# Fitting a minibinder to a helical face of an amidase domain

How does a small helical protein grip a surface that mixes aromatic rings and aliphatic patches with long, charged side chains? Nonpolar groups need covering, while charges need either a partner or access to water. That is the problem posed by this N-acetylmuramoyl-L-alanine amidase domain-containing protein from Acidaminococcaceae. Nothing here is measured: the structures are computed, and each effect reflects how a prediction model rates the interface.

Target sequence: MEAIKRQEVLELARRARGHIRKIYLHWTAGTYDQLFPDYHLLVRGDGSLVTSTRDWTRILPHTWNRNTGALGIALCCAKDAMLYADGTFDLGDYPPTPLQVESTSILLATLSDVWKLPLEPAQIMTHAEAADLDGYGPSMAGTPAFERWDLWKLKDYDGVWRSGGAVLRGKGLYYQWVKRVKGGFIVCRSS

Starting binder, 63 residues: MSLEEEFREFKEAYENGDSEFRKRIMEAANRHDSDDFLFLDPDEVLELFKEFFKIYKEYRKKR

A model of the two together, with the target as the first chain:
Amino acid sequence: MEAIKRQEVLELARRARGHIRKIYLHWTAGTYDQLFPDYHLLVRGDGSLVTSTRDWTRILPHTWNRNTGALGIALCCAKDAMLYADGTFDLGDYPPTPLQVESTSILLATLSDVWKLPLEPAQIMTHAEAADLDGYGPSMAGTPAFERWDLWKLKDYDGVWRSGGAVLRGKGLYYQWVKRVKGGFIVCRSS
Amino acid sequence: MSLEEEFREFKEAYENGDSEFRKRIMEAANRHDSDDFLFLDPDEVLELFKEFFKIYKEYRKKR
């Protein structure tokens, strides 16, 4: 477990270029500083970054049947969070923080650029989204099949609770686009 | 609509929009001091997004 800066994210991502086809987004179900080795990257409560390994081509056990060629990113949050059978939820005393959301969204924009990985649900999804596709996600709440709901809902830019994947991808698209526009890269028309 | 949905629409309009619209968006983006958003205040980022979407909505009305 090693604390890293944005420049180190770029270096590690470049080393893994060509090997990563998917990103899965998680929470640890721990405190803001509790770390777990099952993920390549962890985002602490203050938005700071920790890598579990400097070789992101390693297969880690973050998402059932989805670990090969996939980067696992986990927000250190959601200790004792509960999803109830009626679809209501309680995020406990360690809800995802605004800094975690922003830092993760910036990571998505960066990795999308380096790996040419579209910011689309098919390539970048939460464990909740993956689990629903695979039959054990929040759609199964209150049944024996239900197992995972990581980042199912987050507050969107307008304060409304929406899909956590939609929130993180949407902010990622924003960061990616603003960086490209300020660099002039996306809109290289002859002036 | 979610930010994901709204921003995909905005991004497409920017990429296909006229030079005046793109210039207004660029000028708004350049009022930010940093090219690296890792150290941005989340509230400042949200306000910049709101400004972009205001400019976009004005552009859409003219079409």

Each mutant is compared with the reference, the best design up to that point.

## L3→K/L38→Y/V45→L

This triple swap gives a predicted gain and becomes the reference. In the binder's first helix, L3 packed on target Y157, G170 and K171; K3 keeps G170 and forms a salt bridge with D156. In the loop, L38 touched only target I106, whereas Y38 also reaches A109, T110 and K179 and hydrogen-bonds to D113. In the third helix, position 45 moves from target Y174 to I106 and Y175. The pose shifts too, bringing binder F39 onto target R6 and Q7 and costing binder R8 its salt bridge, so no single swap can take the credit.

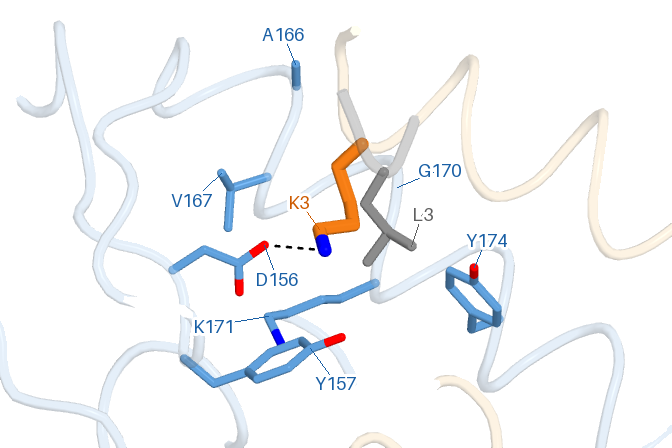
L3→K near target D156, Y157 and G170, with the old side chain gray, the new one orange and target residues blue. Throughout, dashed lines are the polar contacts of just the one model drawn; a bond that most other predictions lack is treated as absent in the text.

## A29→Q/L45→Y

Predicted affinity falls sharply. Binder A29, in the second helix, lay against target K182, and L45 against I106 and Y175. Both replacements are larger and more polar, so crowding is plausible, but the mutant has no reliable placement to show it.

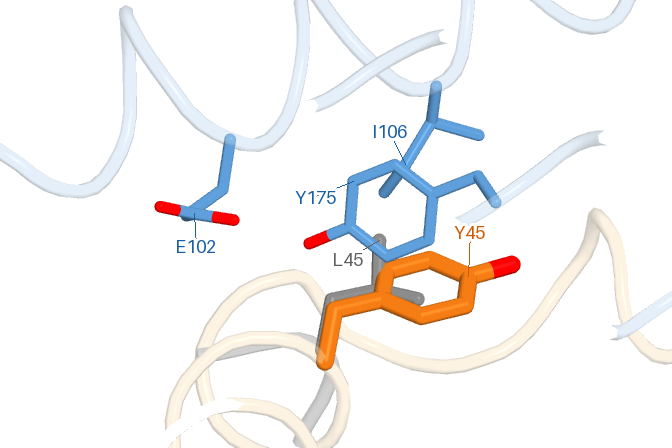
L45→Y beside target E102, I106 and Y175.

## E15→K

The predicted loss is large. Binder E15, in the first helix, only grazes target I186, C188 and R189. Reversing its charge near an arginine could be unfavorable, but such light contact hardly explains why the model can no longer dock the binder with confidence.

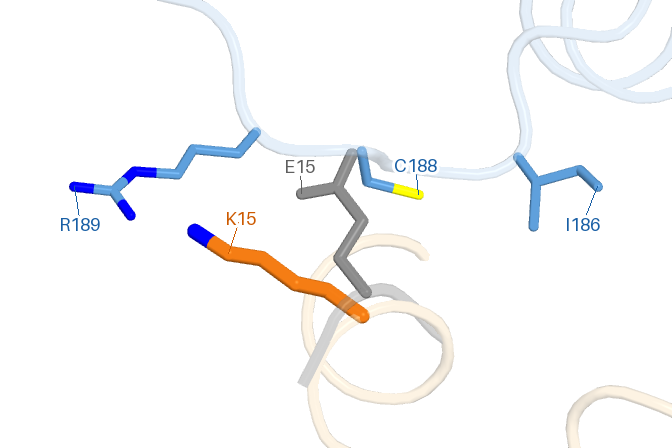
E15→K near target I186, C188 and R189.

## F52→R

This swap is predicted to destabilize the complex severely. Binder F52, in the third helix, packed on target V178. Arginine's charge probably suits that nonpolar spot poorly, although the mutant's position is too uncertain to confirm this.

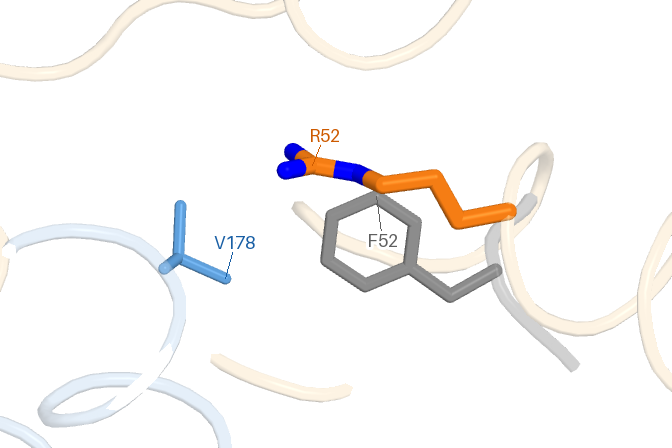
F52→R near target V178, with the mutant laid onto the reference pose.

## F37→Y

Predicted binding is weaker. The binder's loop residue F37 touched target I106 and V178, and tyrosine retains only V178. The added hydroxyl may be hard to accommodate between these aliphatic groups.

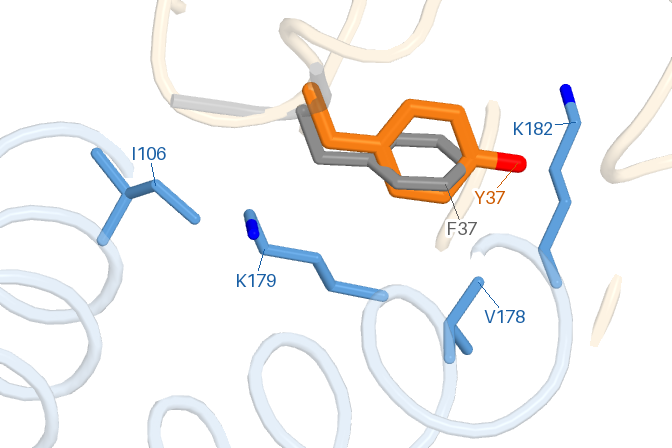
F37→Y among target I106, V178, K179 and K182.

## F49→L

Predicted affinity increases substantially, and this mutant takes over as the reference. In the third helix, F49 packed on target Y157 and Y174. Leucine contacts K171, Y174 and Y175, its backbone hydrogen-bonds to Y157, and binder L46 now packs on Y157 as well. A smaller, branched side chain seems to settle among these tyrosines better than a rigid ring.

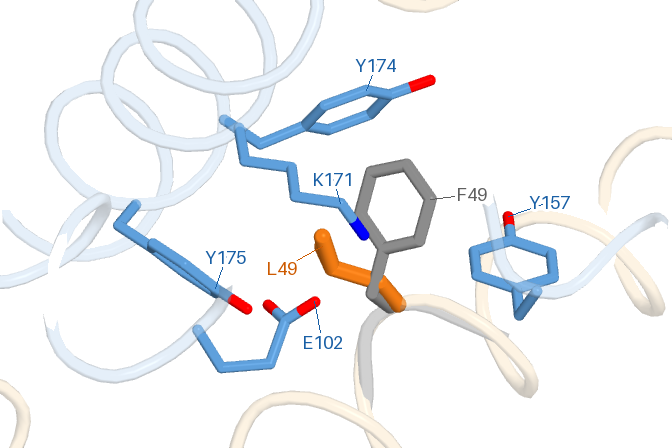
F49→L among target Y157, K171, Y174 and Y175.

## F39→L

Predicted affinity is essentially unchanged, so the reference keeps F39. Leucine preserves this loop position's packing on target R6 and Q7 and its backbone hydrogen bond to R6, but loses L10. The ring appears dispensable when another hydrophobic group replaces it.

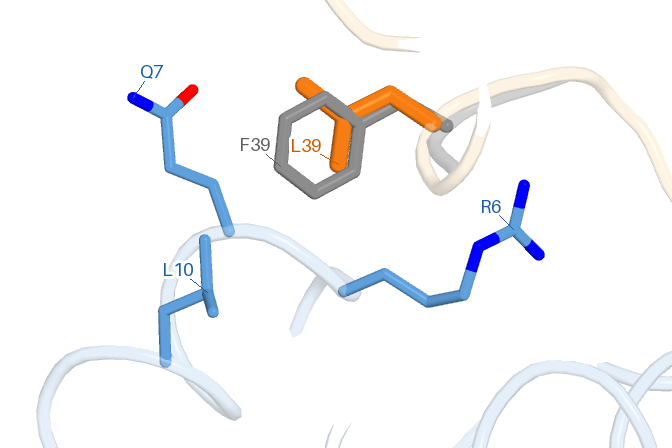
F39→L beside target R6, Q7 and L10.

## E15→W/L46→K

Together these bring a large predicted loss. Binder E15 made a backbone-to-backbone hydrogen bond with target R189, while L46, in the third helix, packed on E102 and Y157. Lysine might have paired with E102, but no credible arrangement emerges, and either swap could be responsible.

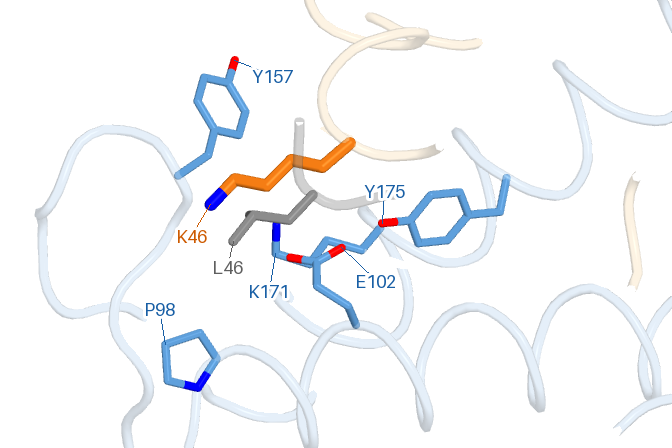
L46→K near target P98, E102 and Y157.

## L45→V

With valine restored, predicted binding is much weaker. It still touches target I106 and Y175, but the backbone hydrogen bond to Y175 disappears, as do the contacts of binder Y14 and R22 with target C188. Leucine's extra reach probably helps seat the whole binder.

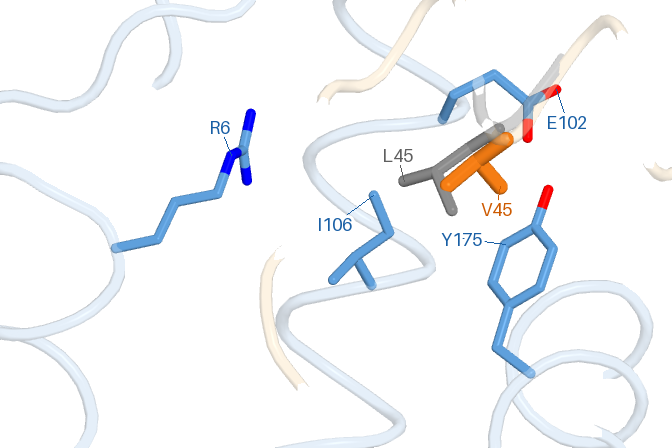
L45→V beside target I106 and Y175.

## F37→V/L40→A

This pair of loop swaps is predicted to stabilize the complex and is carried forward. Binder F37 was by now touching target I106, Y175, V178 and K179; valine keeps only the last two. A40 retains the backbone hydrogen bond that L40 made to target R6, and binder F52 gains target W177. A less bulky loop may let its neighbors settle, though the contacts neither establish that nor separate the swaps.

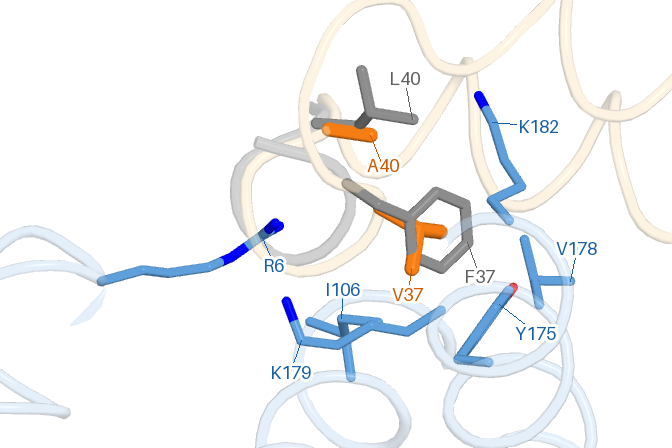
F37→V/L40→A near target R6, I106, V178 and K179.

## S19→E

Predicted binding holds steady, and the reference stands. Neither serine nor glutamate makes a persistent target contact from this second-helix position, so the new charge presumably faces water.

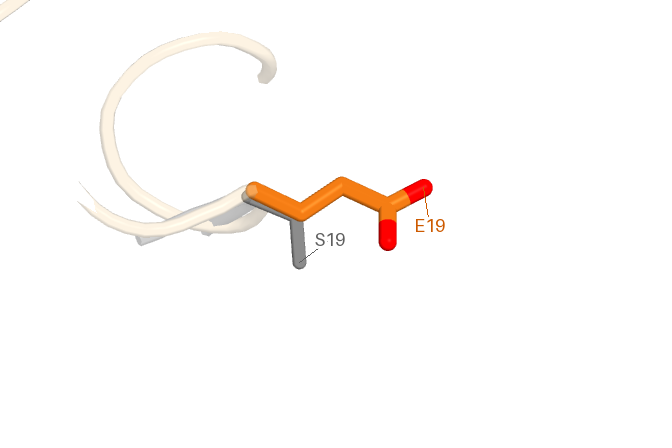
S19→E, with no target residue close enough to draw.

## R22→Q/L46→I

Predicted affinity stays about level, and neither swap is kept. In the second helix, Q22 gives up the contact that R22 made with target C188. Binder I46 stays on target E102 and trades Y157 for P98, suggesting some latitude in hydrophobic shape here.

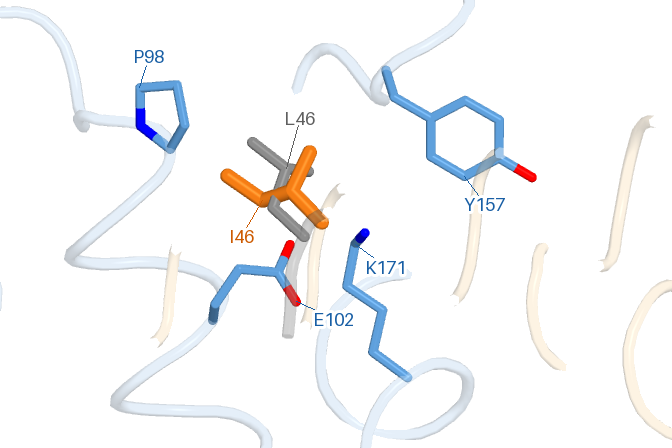
L46→I near target P98, E102 and Y157.

## F39→D

Predicted affinity decreases. Binder F39 covered target R6, Q7 and L10, whereas aspartate scarcely reaches R6. Given that leucine was tolerated, this position seems to need nonpolar bulk more than a charge opposite to the arginine's.

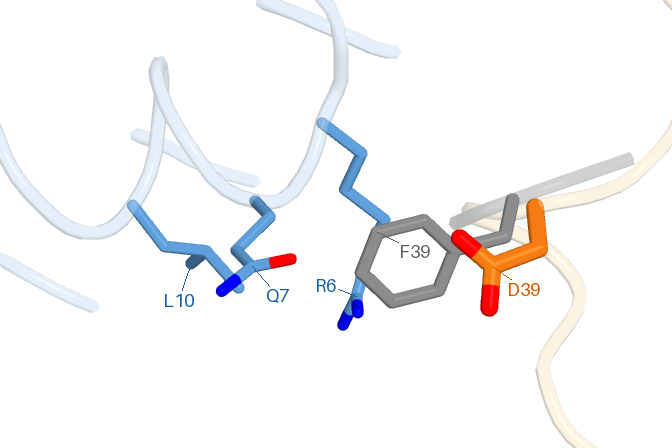
F39→D beside target R6, Q7 and L10.

## M1→A/E6→D/F7→L

Here predicted affinity drops steeply. At the binder's N-terminal end, the M1 backbone hydrogen-bonded to target R162, E6 hydrogen-bonded to Y174, and F7 packed on L173, Y174 and W177. Shortening the acid or removing the ring could each be costly, but the three swaps arrive together and leave no trustworthy pose.

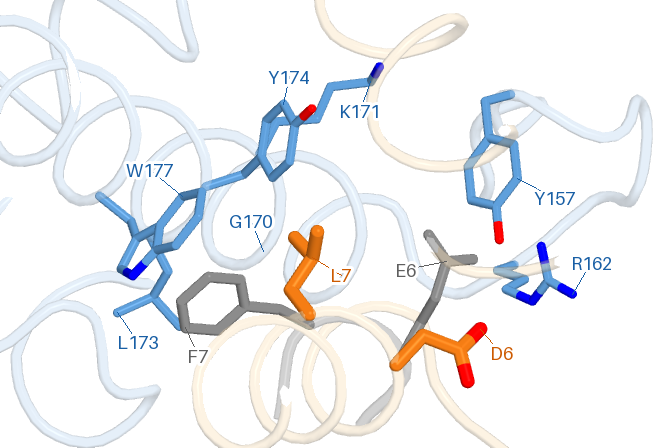
F7→L and E6→D near target Y157, L173, Y174 and W177.

## F10→Y/Y14→W/P42→L

The combination is predicted to destabilize the complex markedly. In the first helix, Y10 keeps target W177 but loses the Y174 contact that F10 had, while W14 adds V181 to W177. At the start of the third helix, P42 touched target L99; leucine also reaches G47, E102 and S103. The wider contact does not pay, perhaps because the added bulk or the loss of proline disturbs the fit.

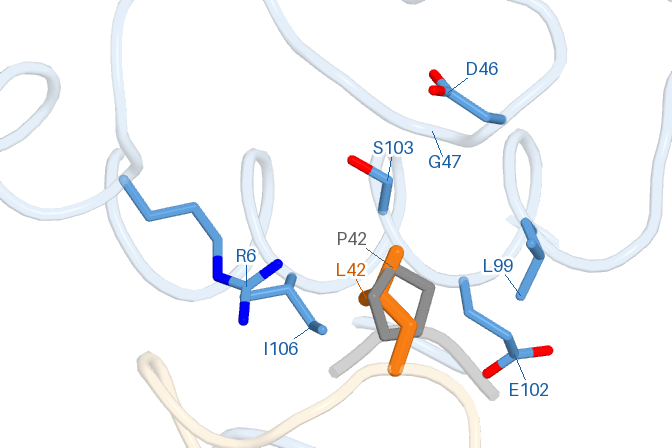
P42→L near target G47, L99, E102 and S103.

## F10→D/F39→L/L49→F

Predicted binding is far weaker. Binder D10 hydrogen-bonds to target Y174 but abandons W177, and L39 retains only R6. F49 loses leucine's packing on target Y175 and the backbone hydrogen bond to Y157. Since F39→L was neutral earlier and F49→L strongly favorable, the returning ring is a likely contributor, possibly along with the charge at position 10.

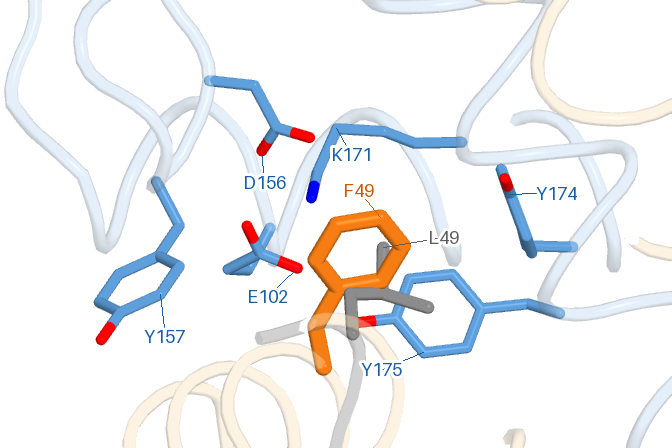
L49→F among target Y157, K171, Y174 and Y175.

## What the target asks of a binder

The best design carries L3→K/F37→V/L38→Y/L40→A/V45→L/F49→L. Its interface is confidently modelled, and its predicted binding is much stronger than that of the starting design.

Final binder: MSKEEEFREFKEAYENGDSEFRKRIMEAANRHDSDDVYFADPDELLELLKEFFKIYKEYRKKR

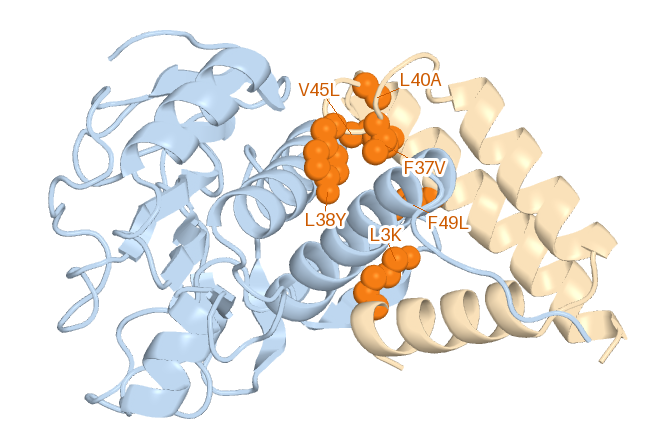
The final complex, with the target pale blue, the binder pale orange and side chains that differ from the start as orange spheres.

The predictions favor hydrophobic cover for the target helix bearing Y174, Y175, W177 and V178. The clearest preferences are leucine at binder positions 45 and 49 and phenylalanine over arginine at 52. Binder F7 and F10 also cover these rings and look worth keeping, though they were changed only alongside other residues.

In the binder's loop, the models favor a sizeable nonpolar residue at 39, against target R6 and Q7, and the compact V37/A40 pair. Around the edge, binder K3 pairs with target D156 and Y38 hydrogen-bonds to D113, although neither swap was tested alone. Binder E15 is best left in place.

The predictions argue against arginine at 52, aspartate at 39, lysine at 15, tyrosine at 37, valine at 45 and phenylalanine at 49. On this surface, well-fitted hydrophobic side chains are favored over ones that are simply larger.